Designing a nanobody against a plant DRBM domain-containing protein

The target, a DRBM domain-containing protein from Pentapetalae: MFKSNLQNFCQSKSWLLPKYSTTKEGYDHCPLFKASVIVNGATYNTPYFSKSSKDAQNLVAELALEHLTEWRMFG

The starting binder, a 118-residue nanobody: QVQLVEYGGGSVQAGGYLRLSCVASGSISSLYGTGWYRQAPGKERELVASIMSNGFTMYADSVKGRFTISRDNAKNTVYLQMNSLKPEDTAVYYCAAAARRGARTLYWGQGTQVTVSS

Structure prediction before any mutation:
Amino acid sequence: MFKSNLQNFCQSKSWLLPKYSTTKEGYDHCPLFKASVIVNGATYNTPYFSKSSKDAQNLVAELALEHLTEWRMFG
Amino acid sequence: QVQLVEYGGGSVQAGGYLRLSCVASGSISSLYGTGWYRQAPGKERELVASIMSNGFTMYADSVKGRFTISRDNAKNTVYLQMNSLKPEDTAVYYCAAAARRGARTLYWGQGTQVTVSS
């Protein structure tokens, strides 16, 4: 799971654990979700709505981990 | 090779706003990611905000809620809307781009000065 991978990455760096938040939009019977995660003084945000809070958090964890591990442009 | 040119810097009072533009010489939609760095005198350059080709965004916590990054692929332009400016935001702001995933170097603009006076 990408949330576990991001947590392990943060622990390997001795950083605070990731802190997630979600925003629910749309109608109550057809909700849409976006998520954010705070890692090491930066906030990462999903680009798309997901159909569940769990899926939104997994998406933002995947993308944040990719940004933190593979991108030199921002480090 | 990608060339980047920044526009929109200037002087404003605290609480004011500015909008920076970064115009790319090639198609911005072909770039893996773009972002804004800033460097204040005597400090290391820091990443302020980034936007990836898929729309993923990142903000430094110091600017979260005040700054918004966006792009217009038709104009090959990345924007940084800077609201509620503080004297601490005073810096040279640089546009940067990564041409591909895993790029080891970035393309850089020349920078534009932003000065926020109290």
């Amino acid at each position: 799971m990408f949330k576990s991978n991001l947590q392990n990455f943060c622990q390997s760096k001795s950083w605070l654990l990731p802190k997630y938040s979600t925003t629910k939009e749309g109608y109550d019977h057809c909700p849409l979700f976006k998520a954010s995660v705070i890692v090491n003084g930066a906030t990462y945000n999903t680009p798309y709505f997901s159909k569940s809070s769990k899926d939104a958090q997994n998406l933002v964890a995947e993308l944040a981990l990719e940004h933190l591990t593979e991108w030199r442009m921002f480090g | 090779q990608v060339q980047l040119v920044e526009y929109g810097g200037g002087s404003v009072q605290a609480g004011g706003y500015l909008r920076l533009s970064c115009v790319a010489s090639g198609s911005i939609s072909s770039l893996y990611g773009t972002g804004w760095y800033r460097q204040a005198p005597g400090k290391e350059r820091e990443l302020v905000a980034s936007i990836m080709s898929n729309g993923f965004t990142m903000y430094a916590d110091s600017v979260k809620g005040r700054f918004t990054i966006s792009r217009d692929n038709a104009k090959n332009t990345v924007y940084l809307q800077m609201n509620s400016l503080k004297p601490e935001d005073t810096a040279v702001y640089y546009c940067a781009a990564a041409a591909r995933r895993g790029a080891r170097t970035l393309y850089w603009g020349q920078g534009t000065q932003v000065t926020v006076s109290s």

The site spans a target helix carrying L63, E66, H67 and E70, a strand around A42 to N45, and the tail from W71 to G75. The binder's CDR2 and nearby framework lie along the strand, while CDR1 and CDR3 meet the end of the helix and W71. Residues are numbered sequentially along each chain, with no antibody numbering scheme.

All structures and binding outcomes here are computed predictions, and none comes from an experiment. Each variant is built on, and compared with, the best design so far, called the reference.

1. The first variant is Y32N/A96P. Binder Y32, in CDR1, hydrogen-bonds to target E66 and W71 and rests against W71, while A96 in CDR3 has no lasting contact. The predicted effect is negative, and the starting design remains the reference. Neither new residue engages the target, and binder R101 loses its salt bridges to target E66 and E70. Proline may reshape CDR3, but its effect cannot be separated from the loss of the tyrosine.

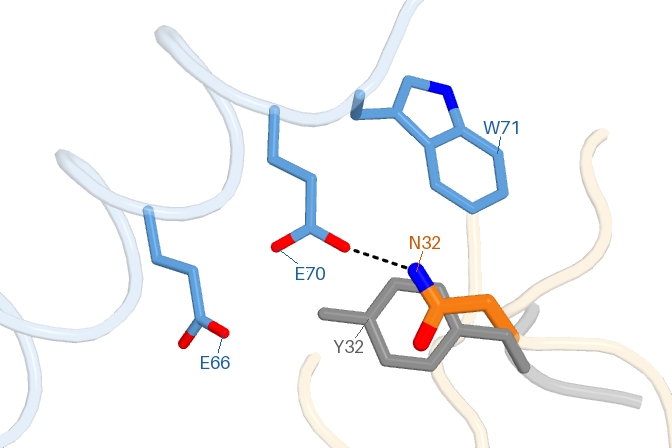
Y32N near target E66, E70 and W71, with the old side chain gray, the new one orange and target residues blue. Each close-up shows one of several predicted models, with close polar atoms joined by dashes; the text follows the consensus of the predictions, so the two can differ.

2. S50N/T57G changes CDR2. Binder S50 grazes target H67, and T57 hydrogen-bonds to target N45, partly through backbone pairing. Binding is predicted to diminish sharply, so both mutations are dropped. No reliable complex emerges. Glycine could loosen the paired strand, or asparagine could fit poorly beside target H67.

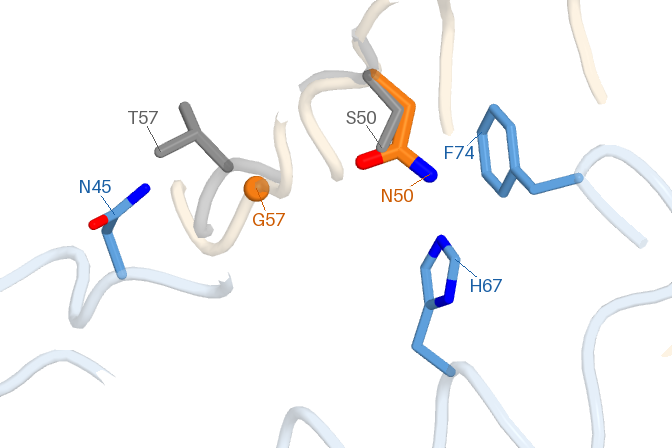
S50N/T57G laid onto the reference pose, with target N45, H67 and F74.

3. F56Y adds a hydroxyl to a CDR2 ring that nestles among target Y44, N45, L63, A64 and H67. The predicted effect is strongly negative, and the reference stands. The model finds no convincing placement for the binder. This largely nonpolar pocket between strand and helix probably lacks the room, or a hydrogen-bond partner, for the hydroxyl.

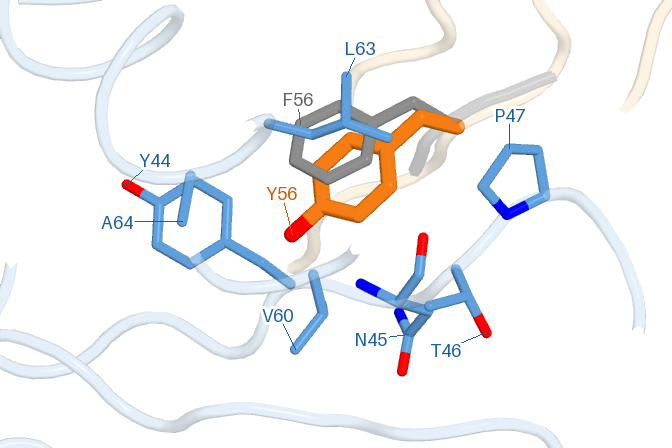
F56Y laid onto the reference pose, among target Y44, N45, T46, P47, V60, L63 and A64.

4. G55V/F56L puts leucine in that pocket and replaces the neighboring binder glycine, which brushes target P47. The pair is predicted to diminish binding greatly and is discarded. The binding pose becomes uncertain. Valine, branched close to the backbone, might strain the CDR2 turn, though this variant cannot assign the loss to either mutation.

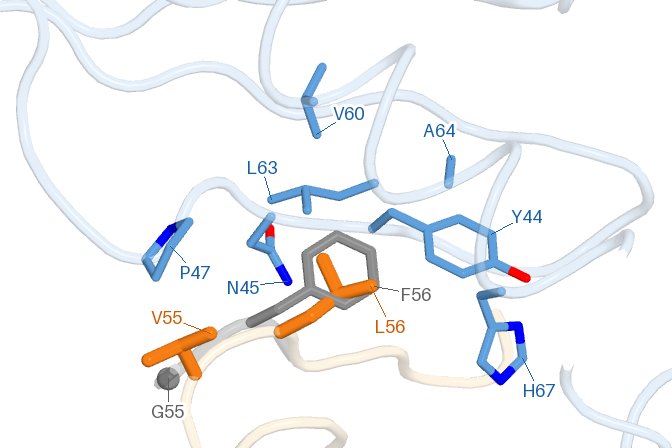
G55V/F56L with target Y44, N45, P47, V60, L63, A64 and H67.

5. F56Y/R101T combines the pocket tyrosine with replacement of the CDR3 arginine that forms salt bridges to target E66 and E70. The predicted effect is again strongly negative, leaving the reference unchanged. There is no trustworthy pose to inspect. Since F56Y alone is as disruptive, we learn little about R101T.

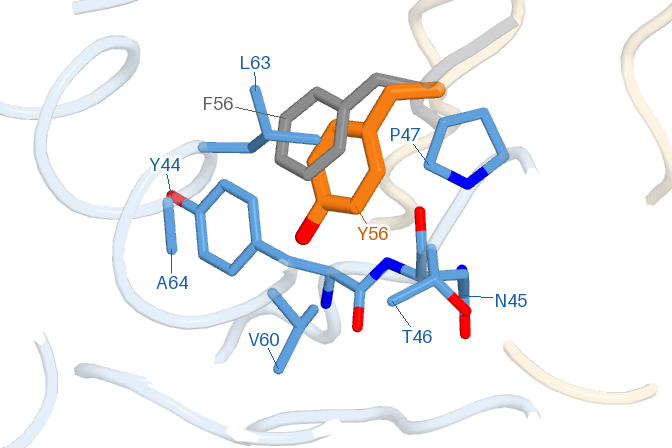
F56Y from this variant laid onto the reference pose, with target Y44, N45, T46, P47, V60, L63 and A64.

6. S50R swaps the small binder serine beside target H67 for a long, charged side chain. Predicted binding falls steeply, and serine stays. The binder has no dependable pose, likely because arginine is too bulky for a space bordered by target H67 and the hydrophobic tail residues.

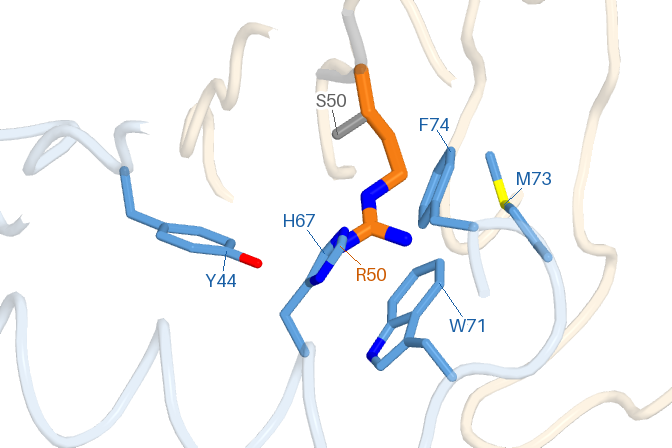
S50R laid onto the reference pose, with target Y44, H67, W71, M73 and F74.

7. G35V adds a side chain at the end of CDR1, where glycine makes no stable contact. This is predicted to boost binding, and the variant becomes the reference. Binder V35 packs against target W71, as does binder L106, and binder S50 settles against target H67. Valine seems to fill a gap beside the tryptophan, whose broad ring suits nonpolar neighbors.

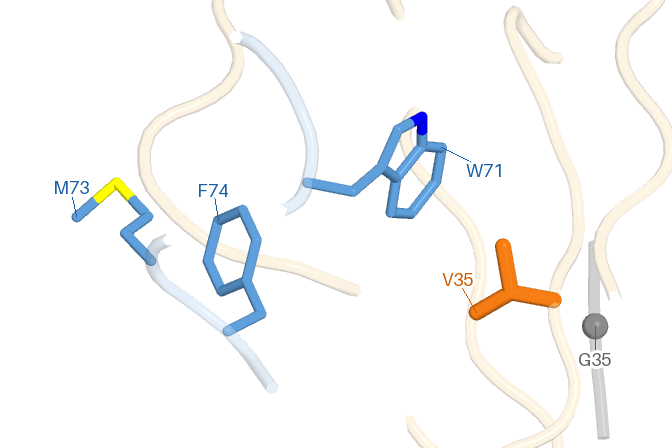
G35V with target W71, M73 and F74.

8. N54S/F56L shrinks two CDR2 residues. Binder N54 lightly touches target P47, Y48 and L63, and F56 occupies the pocket between strand and helix. The predicted effect is positive, so both mutations join G35V in the reference. S54 now sits against target L63, and L56 contacts target Y44, L63 and H67, although binder D61 loses contacts with target A42 and T43. Leucine keeps the pocket nonpolar, and serine may permit a closer approach, but neither can take sole credit. The loss in variant 4 may therefore reflect G55V or the absence of V35 and S54.

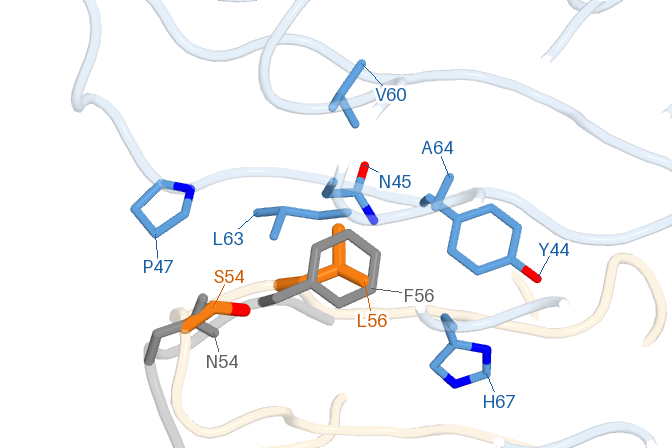
N54S/F56L with target Y44, N45, P47, V60, L63, A64 and H67.

9. G55L enlarges the binder glycine that skims target N45 and P47. Predicted binding is essentially unchanged, and the mutation is not kept. L55 lies against target P47 and Y48, and binder S54 gains a backbone hydrogen bond with target Y48, but binder T57 loses a hydrogen bond to target N45. These changes may cancel.

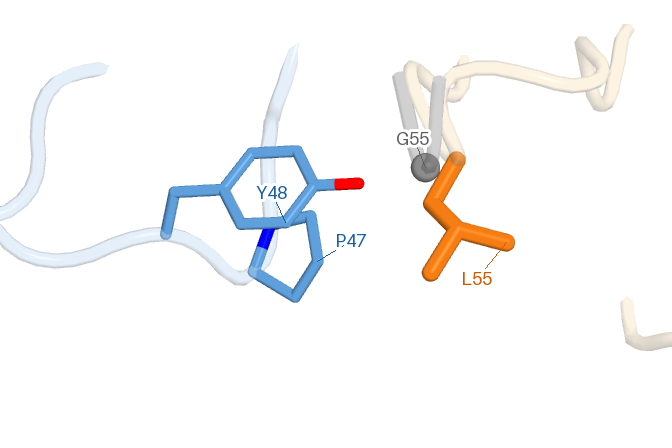
G55L with target P47 and Y48.

10. S54P places proline where the binder's serine rests on target L63. The predicted effect is large and negative, so the reference keeps S54. P54 only grazes target P47, Y48 and L63, and binder M58 comes away from target H67. Proline's restricted backbone probably distorts the turn and shifts its neighbors.

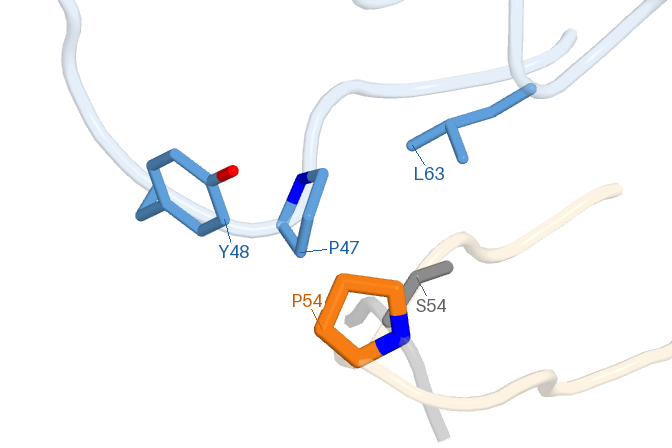
S54P with target P47, Y48 and L63.

11. G102D/R104N alters CDR3, where G102 makes a backbone hydrogen bond with target E70 and R104 brushes target F74. Together they are predicted to diminish binding severely, and neither is retained. N104 hydrogen-bonds to target R72, but D102 hardly reaches target E70, and binder S54 leaves target L63. Adding an acid beside a glutamate while removing a positive charge may cause repulsion, though the two effects are not separated.

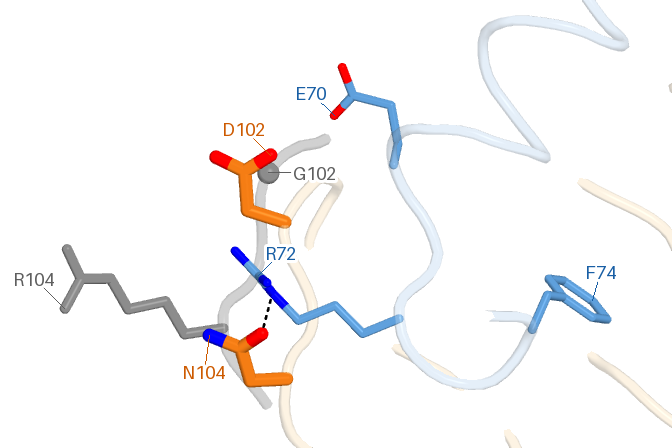
G102D/R104N with target E70, R72 and F74.

12. S50G/A103N removes a binder serine that now both touches and hydrogen-bonds to target H67, and enlarges a CDR3 alanine in faint contact with target F74. The predicted effect is strongly negative, and the reference holds. The model cannot place the binder with confidence. Losing the serine hydroxyl is a plausible cause, but A103N may contribute.

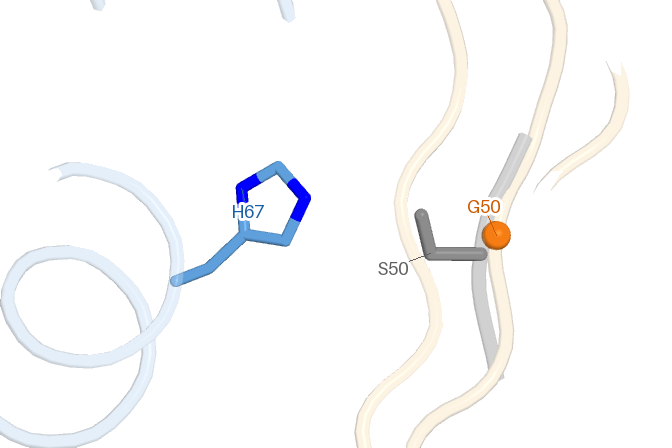
S50G from this variant, beside target H67.

13. A98R lengthens a CDR3 residue that lies against target W71. The model predicts a boost in binding, making this the new reference. R98 keeps that contact and hydrogen-bonds to the backbone of target E70. The binder framework also gains contacts with the tail: Y37 bonds to the backbone of target R72, R45 pairs backbones with target G75, and E46 packs against target F74. Arginine likely suits this spot because its hydrocarbon stem can lie along the ring while its charged tip reaches a carbonyl at the helix end.

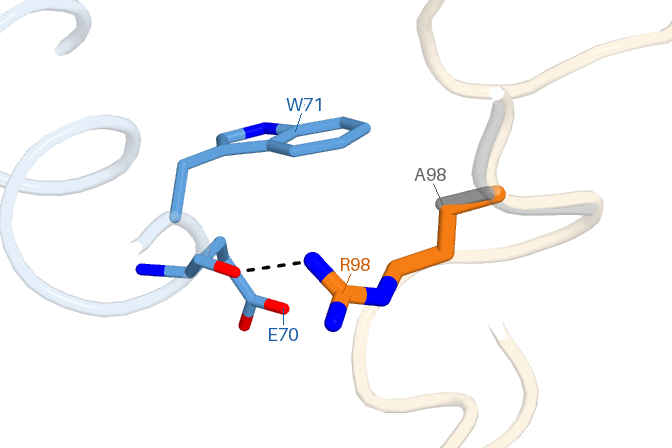
A98R with target E70 and W71.

14. S53R replaces a CDR2 serine that has no persistent target contact. The predicted effect is neutral, and the reference is unchanged. R53 finds no partner either, presumably because it stays clear of the interface.

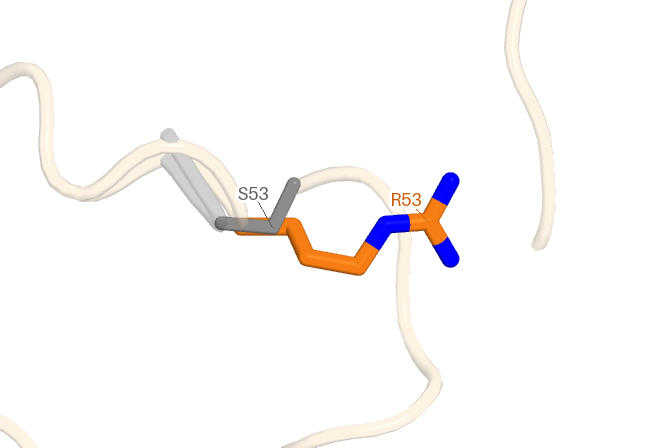
S53R, with no target residue close enough to draw.

15. G55L returns, now alongside R98, at the binder glycine that skims target N45 and P47. Predicted binding hardly moves, so glycine stays. L55 packs against target P47, a peripheral contact that apparently adds little.

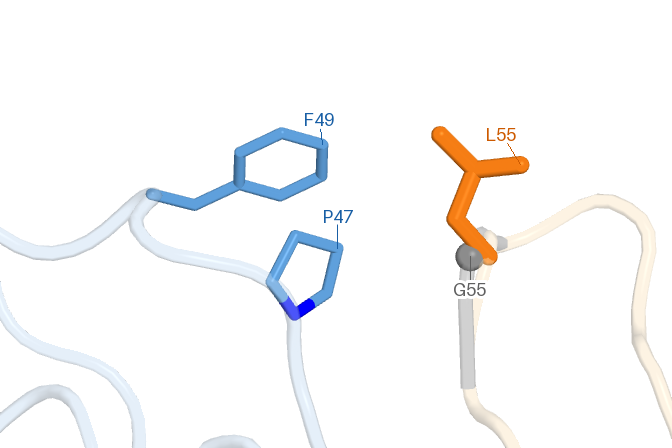
G55L with target P47 and F49.

16. Y32S shortens the CDR1 tyrosine, which now hydrogen-bonds to target E66 and leans on target E70. The predicted effect is negligible, and the reference keeps Y32. S32 makes no lasting contact, so the tyrosine's interactions appear dispensable here. This casts suspicion on A96P in variant 1, although both the background and the substitution differ.

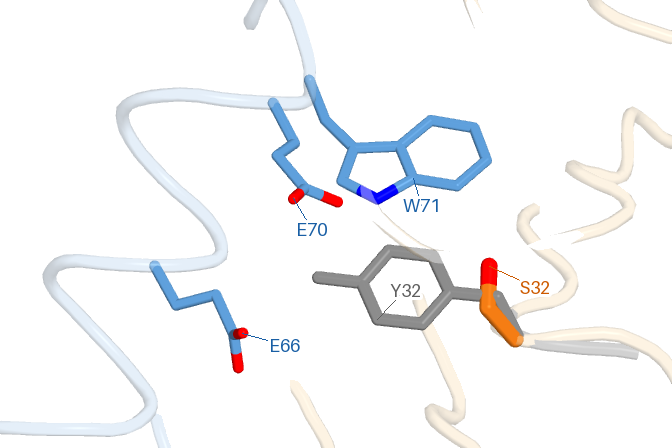
Y32S with target E66, E70 and W71.

The best design overall is variant 13, carrying G35V/N54S/F56L/A98R. It is predicted to bind far better than the starting nanobody, with a confidently modelled interface.

Its sequence: QVQLVEYGGGSVQAGGYLRLSCVASGSISSLYGTVWYRQAPGKERELVASIMSSGLTMYADSVKGRFTISRDNAKNTVYLQMNSLKPEDTAVYYCAARARRGARTLYWGQGTQVTVSS

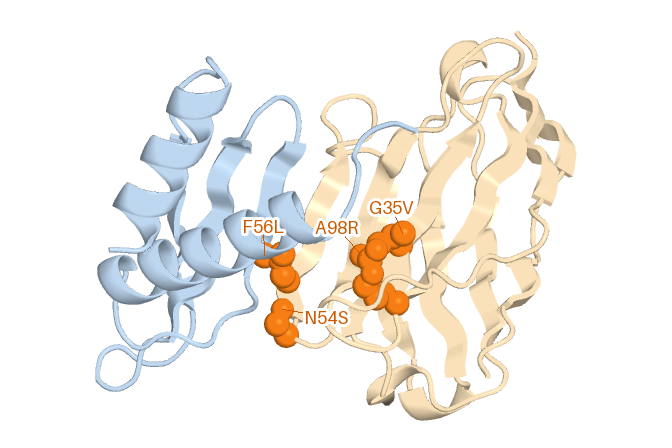
The final complex, with the target pale blue, the binder pale orange and side chains that differ from the start as orange spheres.

The predictions favor a binder that surrounds target W71 with nonpolar surface, here from binder V35, M52, L106 and the stem of R98. They also favor a hydrophobic side chain at binder position 56, facing target Y44, L63 and H67, and serine at position 50 beside target H67. The best design pairs L56 with a small serine at 54.

Around these contacts, binder T57, Y59 and D61 pair backbones with target N45, T43 and G41, and the framework holds the target's tail. The acidic end of the target helix appears to suit arginine at binder positions 98 and 101 and glycine at 102, although only position 98 is tested alone. Binder positions 32, 53 and 55 each accept a substitution with no predicted gain.

The clearest things to avoid, according to the predictions, are tyrosine at binder position 56, arginine at 50 and proline at 54. An acid near target E70, proline at binder 96, valine at 55 and glycine at 57 also deserve caution, though each is seen only with another mutation.